Side-chain preferences of a minibinder against an Amycolatopsis MerR-type protein

The starting design was a 74-residue minibinder that laid two helices against a largely helical surface of its target, an HTH merR-type domain-containing protein from Amycolatopsis. All structures were generated by a model, and all effects on binding were predicted from them rather than measured.

Target sequence, possibly a single domain of the protein: MDSLTPVREAADHFGLAISTLHYWERRGLITAFRRSGQRYYDDDQLYRIALIKHWRRIGGLGLARITELLAEQHRWRDVVTGRLAEIERERARLDTAHDYLVELLTCRRDGNLEDCPWFRDRVDLPAHAAAS

Starting binder sequence: SPRYRTPEQVMANFMRAVEEIEEDASEDPSITPEEALEFMIDIFEDAIDEVGGFTEEEKKELFEEFMKKIKERQ

Computed backbone of the complex, before any changes:
């Protein structure tokens, strides 16, 4: 006899809201079984819940991509490679923002940052505003 | 109290699932705003029934608070 775990017990174990598990069912990612009007997961579905949680929490993958990972296709490497490219672009964007903010801290003015003349040559203004 | 979870705990659980639906919809253009709302209402109703022990008036009050919170997020 397959082991069946009540949905409430699974939610408590994984630290997930029962509503989140219901949403994953509605998205077709997992399947619950009904016994006497109650919802249960078998061991295969518990493992799938653990995988989805792991990919979300560690990999930062959205449910659309997780759906692709669970499909019977040899395209999971494309999904992972795409996520890596996103991470690399975000790291570059964050590095740029970090360097910009470090440079701003070299401003020695005690007044409002808006008044720092550093920005006049660095912001994009319409021509009539830039002439001032 | 004979209830297993407090209204505050129930609402917090709904809102975590709402965040999941919003993130999913932001990444999947096949999910319309109307479908996202339908998902939110469905999981709210399911969660209320699963916790149990709420009177009809309490369910109405929780649903009104749920809809208020969804509206504030827009």

On the binder's first helix, E20, I21 and D24 gathered around target Y23, while E20, E23 and D24 formed salt bridges with target R56 or R27. On the second helix, F39 and I43 also packed against target Y23, D42 paired with target R26, and E50 lay against target I18 and H22. Each step mutated the baseline, meaning the best binder up to that point, and was judged against it.

The first mutation, I to W at position 21, was computed to be strongly unfavorable. The isoleucine had packed against target Y23, whereas the tryptophan variant could not be placed on the target with confidence. The indole may have been too large for the space beside the tyrosine.

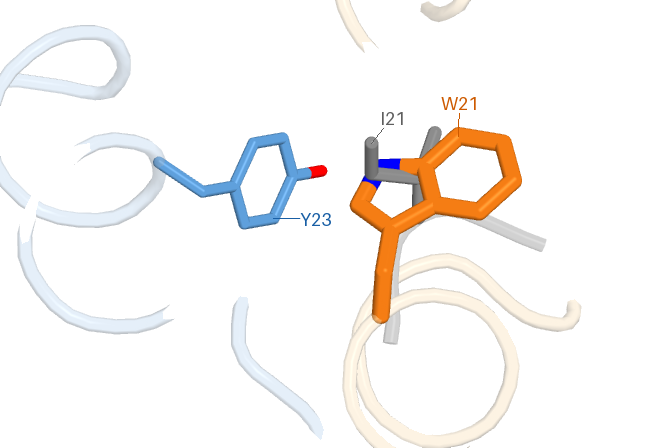
I to W at position 21 is shown beside target Y23, with the old side chain in gray, the new one in orange and the target in blue. Throughout, dashed lines are the polar contacts of just the one model drawn; a bond that most other predictions lack is treated as absent in the text.

I to F at position 21 was also computed to be strongly unfavorable. No reliable binding arrangement emerged, so the smaller ring was no better a substitute for isoleucine against target Y23. Hydrophobicity alone appeared insufficient at this position.

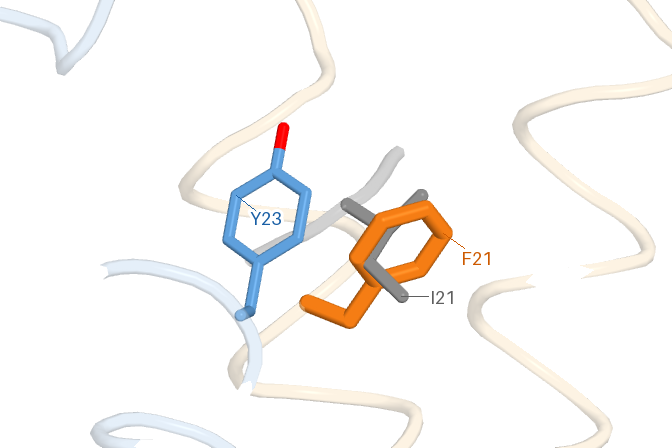
I to F at position 21 is shown with target Y23.

The next step combined I to V at position 21 with D to F at position 42, and the computed effect was highly unfavorable. Valine shortened the side chain that had met target Y23, while phenylalanine removed the charge that had paired with target R26. The complex became uncertain, and either change could have been responsible.

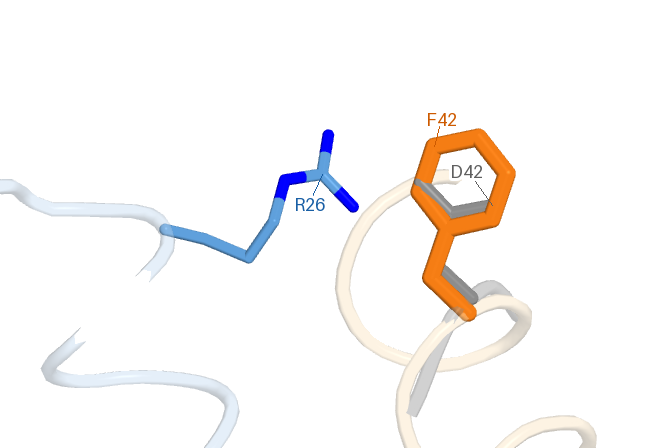
D to F at position 42 is overlaid on the earlier pose, near target R26.

F to W at position 39 was computed to be very unfavorable. From the second helix, the phenylalanine had rested against target Y23 and R26, but the variant had no dependable placement. Because tryptophan is also aromatic, the result suggested a constraint on ring size or shape.

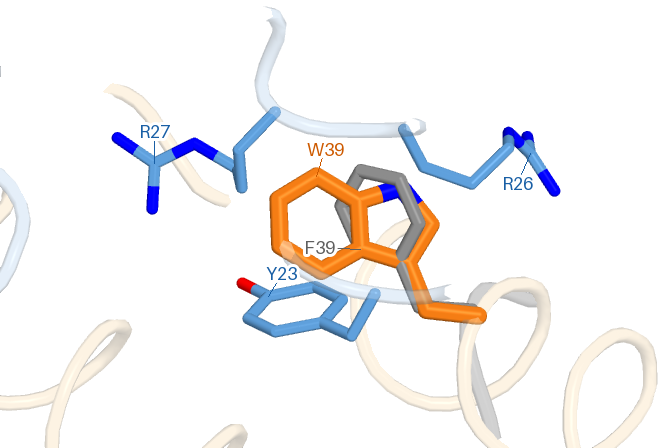
F to W at position 39 is superimposed on the earlier pose, with target Y23, R26 and R27.

For D to M at position 24, the computed outcome was strongly unfavorable. The aspartate had hydrogen-bonded to target Y23, packed against target Y23 and L63, and formed a salt bridge with target R27. Methionine offered nonpolar surface but no carboxylate, which plausibly explained why the model found no convincing complex.

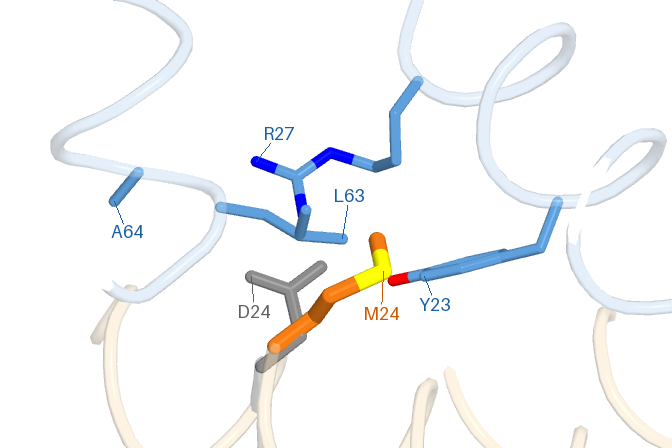
D to M at position 24 is overlaid on the earlier pose, among target Y23, R27, L63 and A64.

Together, A to Y at position 17 and E to I at position 20 were computed to be highly unfavorable. The small alanine had sat against target S19. The glutamate had packed against target Y23 and L63, with a hydrogen bond to target W24 and a salt bridge to target R56. The variant's position was unresolved, perhaps through crowding by tyrosine, loss of the polar contacts, or both.

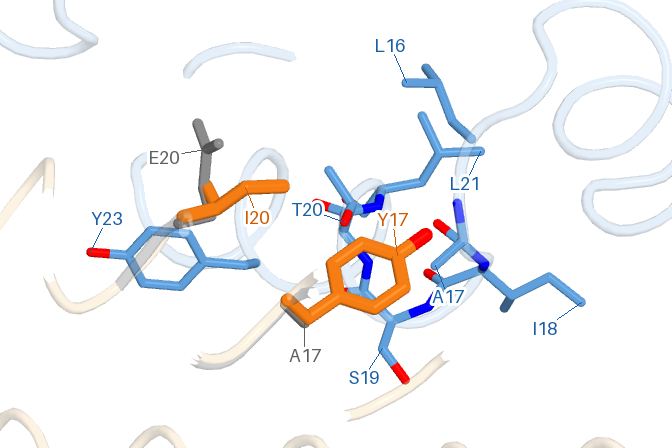
A to Y at position 17 and E to I at position 20 are laid onto the earlier pose, beside target L16 through L21 and Y23.

D to V at position 24, paired with F to D at position 39, was computed to be very unfavorable. The pair removed the carboxylate that had engaged target Y23 and R27, and put a charge where a ring had covered target Y23 and R26. No trustworthy pose remained, and the two effects could not be separated.

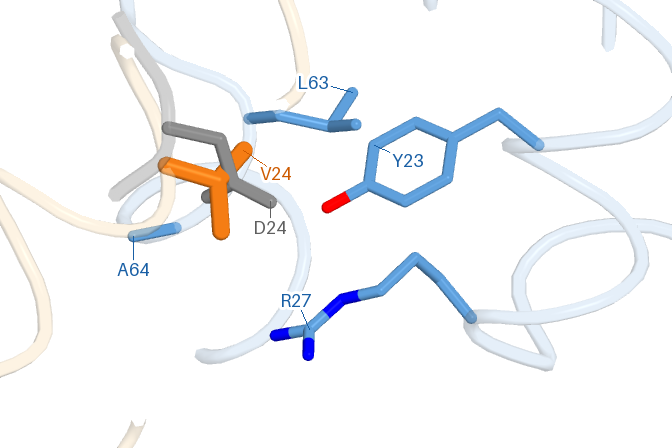
D to V at position 24 appears with target Y23, R27, L63 and A64.

E to T at position 20 was computed to be unfavorable, though less severely than the preceding mutations. Threonine is polar but short and neutral, so it probably could not reproduce the glutamate's links to target W24 and R56. Its placement was again uncertain, and the starting design remained the baseline.

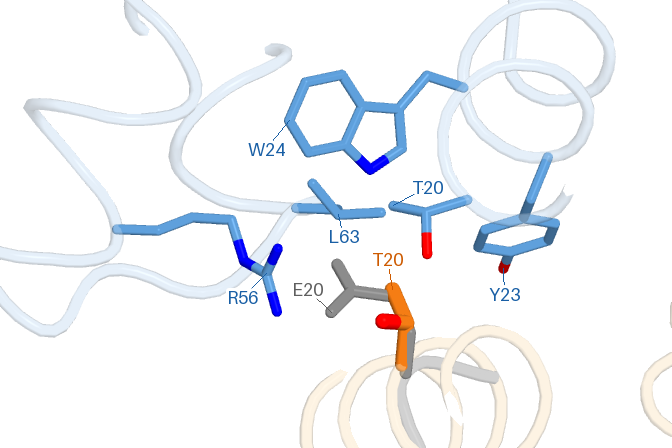
E to T at position 20 appears with target T20, Y23, W24, R56 and L63.

The combination of Y to S at position 4 and R to M at position 5 was computed to be favorable, and it became the baseline. In the binder's N-terminal loop, Y4 had made no consistent contact, and S4 only grazed target R8. M5 gave up the arginine's salt bridge with target D12 without finding a steady partner. Farther away, binder D46 gained packing and a hydrogen bond with target H22. The benefit may therefore have come from a small shift in how the binder sat, although neither mutation could be credited alone.

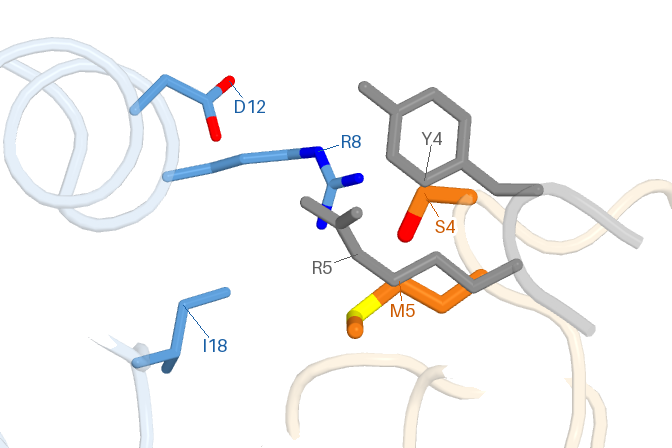
Y to S at position 4 and R to M at position 5 are shown with target R8, D12 and I18.

R to Y at position 16 with E to R at position 50 was computed to be unfavorable. In the baseline, binder R16 had hydrogen-bonded to the backbone of target G15 and packed against target A17, whereas tyrosine merely brushed target T20. Binder E50 had by then formed a salt bridge with target R39. Its replacement packed against target I18 but brought a positive charge near that arginine. Both the lost contacts and the repulsion could have contributed.

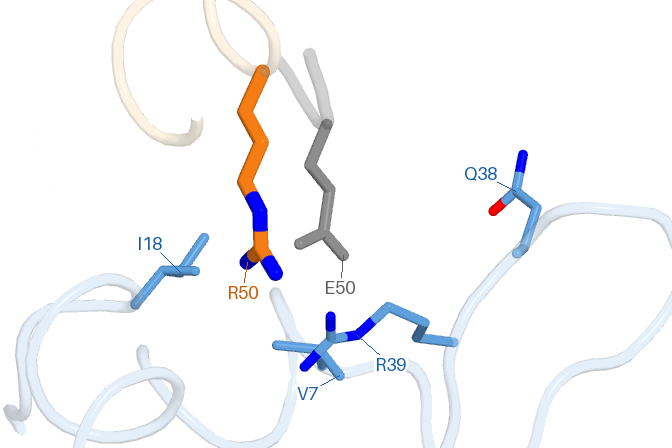
E to R at position 50 is shown with target V7, I18, Q38 and R39.

A strongly unfavorable result was computed for R to L at position 16 together with D to M at position 24. Leucine could not donate the arginine's hydrogen bond to target G15, methionine lacked the aspartate's charge for target R27, and the binder had no well-defined placement. Methionine alone had already been very damaging on the starting design, so this step revealed little about leucine.

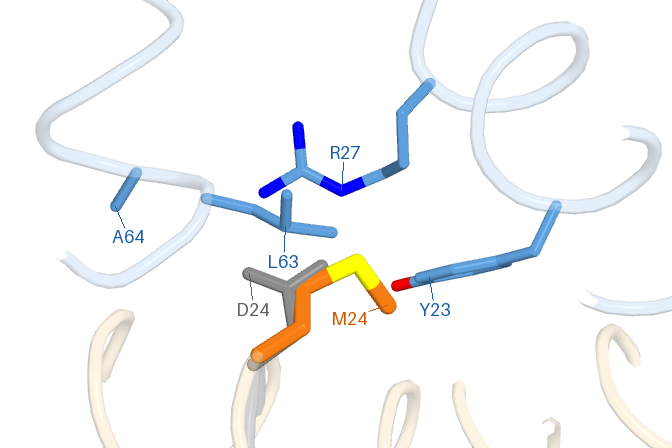
D to M at position 24 is superimposed on the earlier pose, with target Y23, R27, L63 and A64.

E to K at position 23 was computed to be favorable and was carried forward. On the first helix, a salt bridge with target R56 gave way to two positive charges in proximity. Elsewhere, binder F39 gained packing against target R27, and binder E20 lost its packing against target L63. These contacts did not readily explain the gain, since local electrostatics pointed the other way.

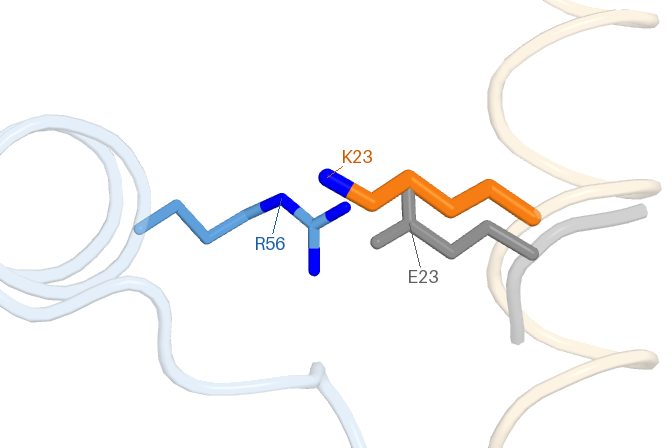
E to K at position 23 is drawn beside target R56.

K to G at position 23 was then computed to be highly unfavorable. The lysine had lain near target R56, whereas glycine kept no regular contact, although binder N13 gained packing against target A17. Glycine may have destabilized the helix, which both glutamate and lysine would support better.

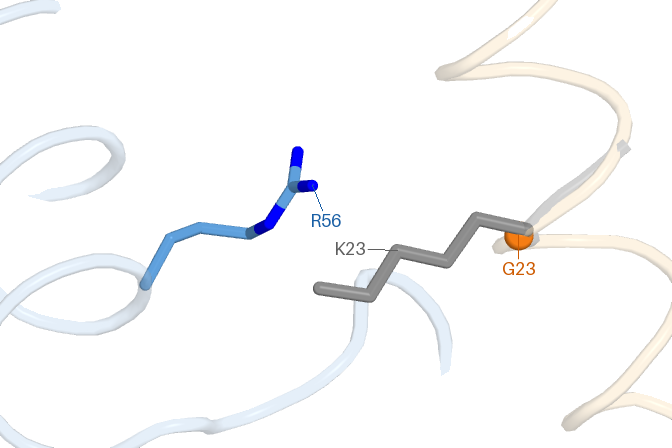
K to G at position 23 is drawn beside target R56.

On the second helix, D to L at position 46 was computed to be unfavorable. The aspartate had packed against target H22 and formed salt bridges with target R26 and R39, while leucine only skimmed target H22 and R26. Binder F39 also lost its packing against target R27, though binder N13 gained contact with target A17. A site flanked by arginines seemed better served by an acid.

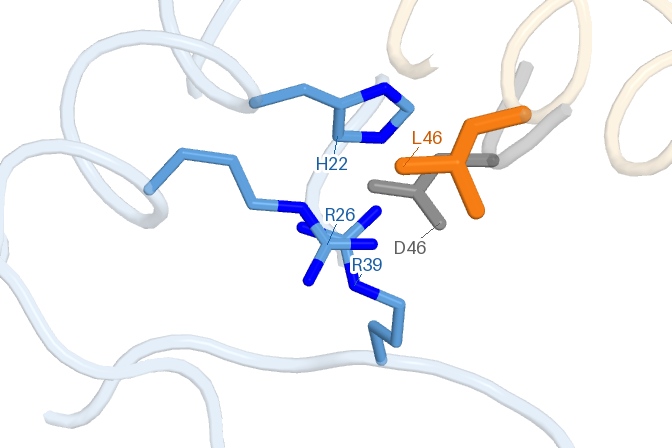
D to L at position 46 appears with target H22, R26 and R39.

I to Q at position 31 with D to E at position 42 was computed to be about neutral, and neither was kept. Loop position 31 stayed at the fringe of target Y23 and R27, while E42 packed against target R26 in place of the former salt bridge. Binder E50 gained packing against target V7, but binder E20 lost its hydrogen bond to target W24 and binder D28 its salt bridge with target R27. Those polar contacts were apparently not all essential.

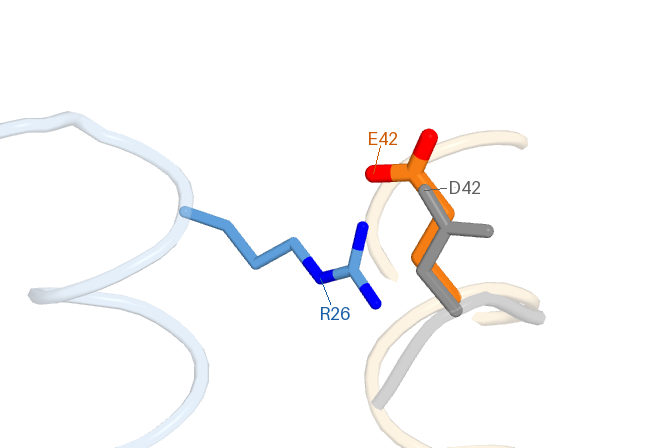
D to E at position 42 is shown next to target R26.

M to L at position 5 was computed to be very unfavorable. The methionine had lightly touched target R8 in this baseline, and leucine made no persistent contact. Binder N13 lost hydrogen bonds to target S19 and the backbone of target I18, and binder F39 lost packing against target R27. The local change seemed too small for the effect, suggesting an indirect influence on the binder's seating.

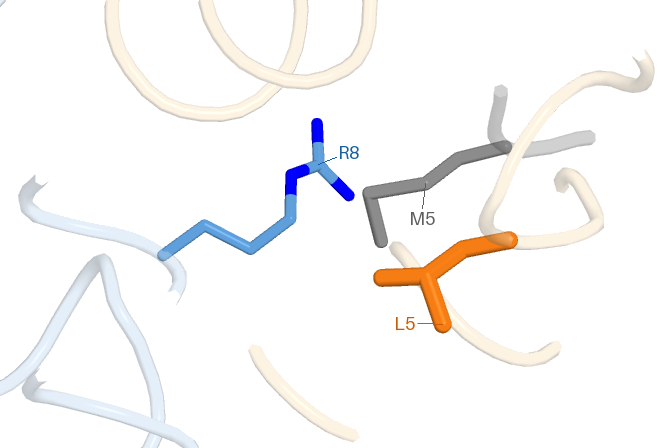
M to L at position 5 is shown next to target R8.

The computed effect of E to Y at position 50 was roughly neutral, leaving the baseline unchanged. A hydrogen bond to target H22 and a salt bridge with target R39 were exchanged for packing against target V7 and I18, and binder D46 lost its salt bridge with target R26. The new nonpolar contact may have offset the polar losses.

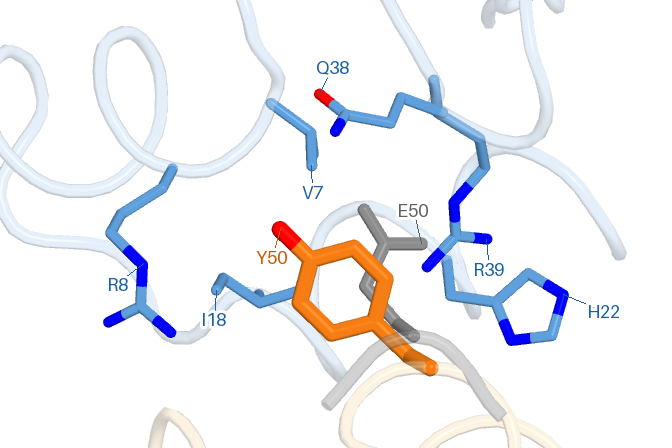
E to Y at position 50 appears with target V7, R8, I18, H22, Q38 and R39.

F to L at position 14 was computed to be favorable, and the mutation was retained. Both side chains made only glancing contact with target S19 from the first helix. The neighboring binder N13 gained packing against target A17 and lost its hydrogen bond to target S19. Leucine may have let the helix settle differently, but the contacts offered no clear explanation.

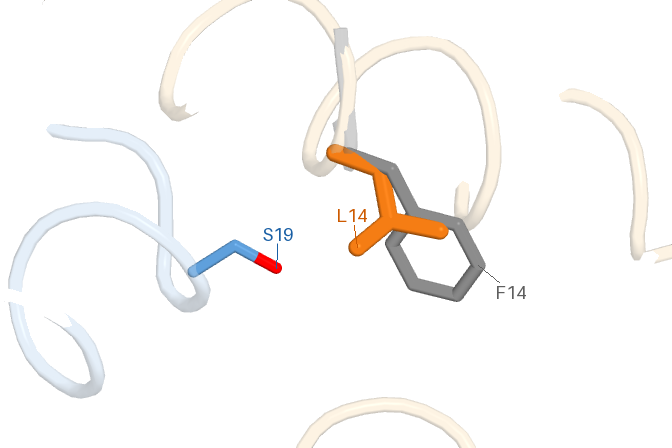
F to L at position 14 is drawn with target S19.

The best design overall thus carried Y to S at position 4, R to M at position 5, F to L at position 14 and E to K at position 23. Its predicted binding was far more favorable than that of the start, and its interface was modelled with confidence.

Final binder sequence: SPRSMTPEQVMANLMRAVEEIEKDASEDPSITPEEALEFMIDIFEDAIDEVGGFTEEEKKELFEEFMKKIKERQ

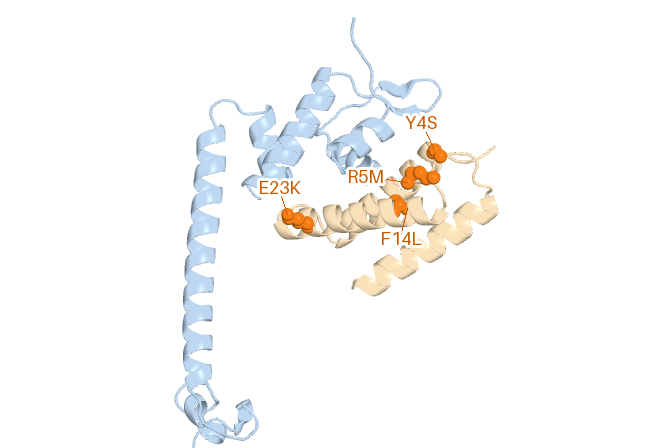
The whole final complex is shown with the target in pale blue, the binder in pale orange and the side chains that differ from the start as orange spheres.

Taken together, the predictions favored a binder that fitted closely around target Y23 and presented acids to the surrounding arginines. Binder I21, F39 and I43 supplied the nonpolar packing, although I43 was never varied. Binder E20 paired with target R56, binder D24 with target R27, and binder D46 with target R26 and R39, and a neutral replacement for any of these acids was unfavorable. Binder E27, D28 and D42 added further salt bridges, while binder N13 and R16 hydrogen-bonded to the target backbone. Position 50 accepted either glutamate or tyrosine.

Around this core, the predictions preferred lysine at position 23, leucine at position 14, and serine with methionine at positions 4 and 5, none of which direct contacts fully explained. They argued against aromatic rings at position 21, tryptophan at position 39, glycine at position 23, leucine at position 5, and the loss of negative charge at positions 20, 24 and 46.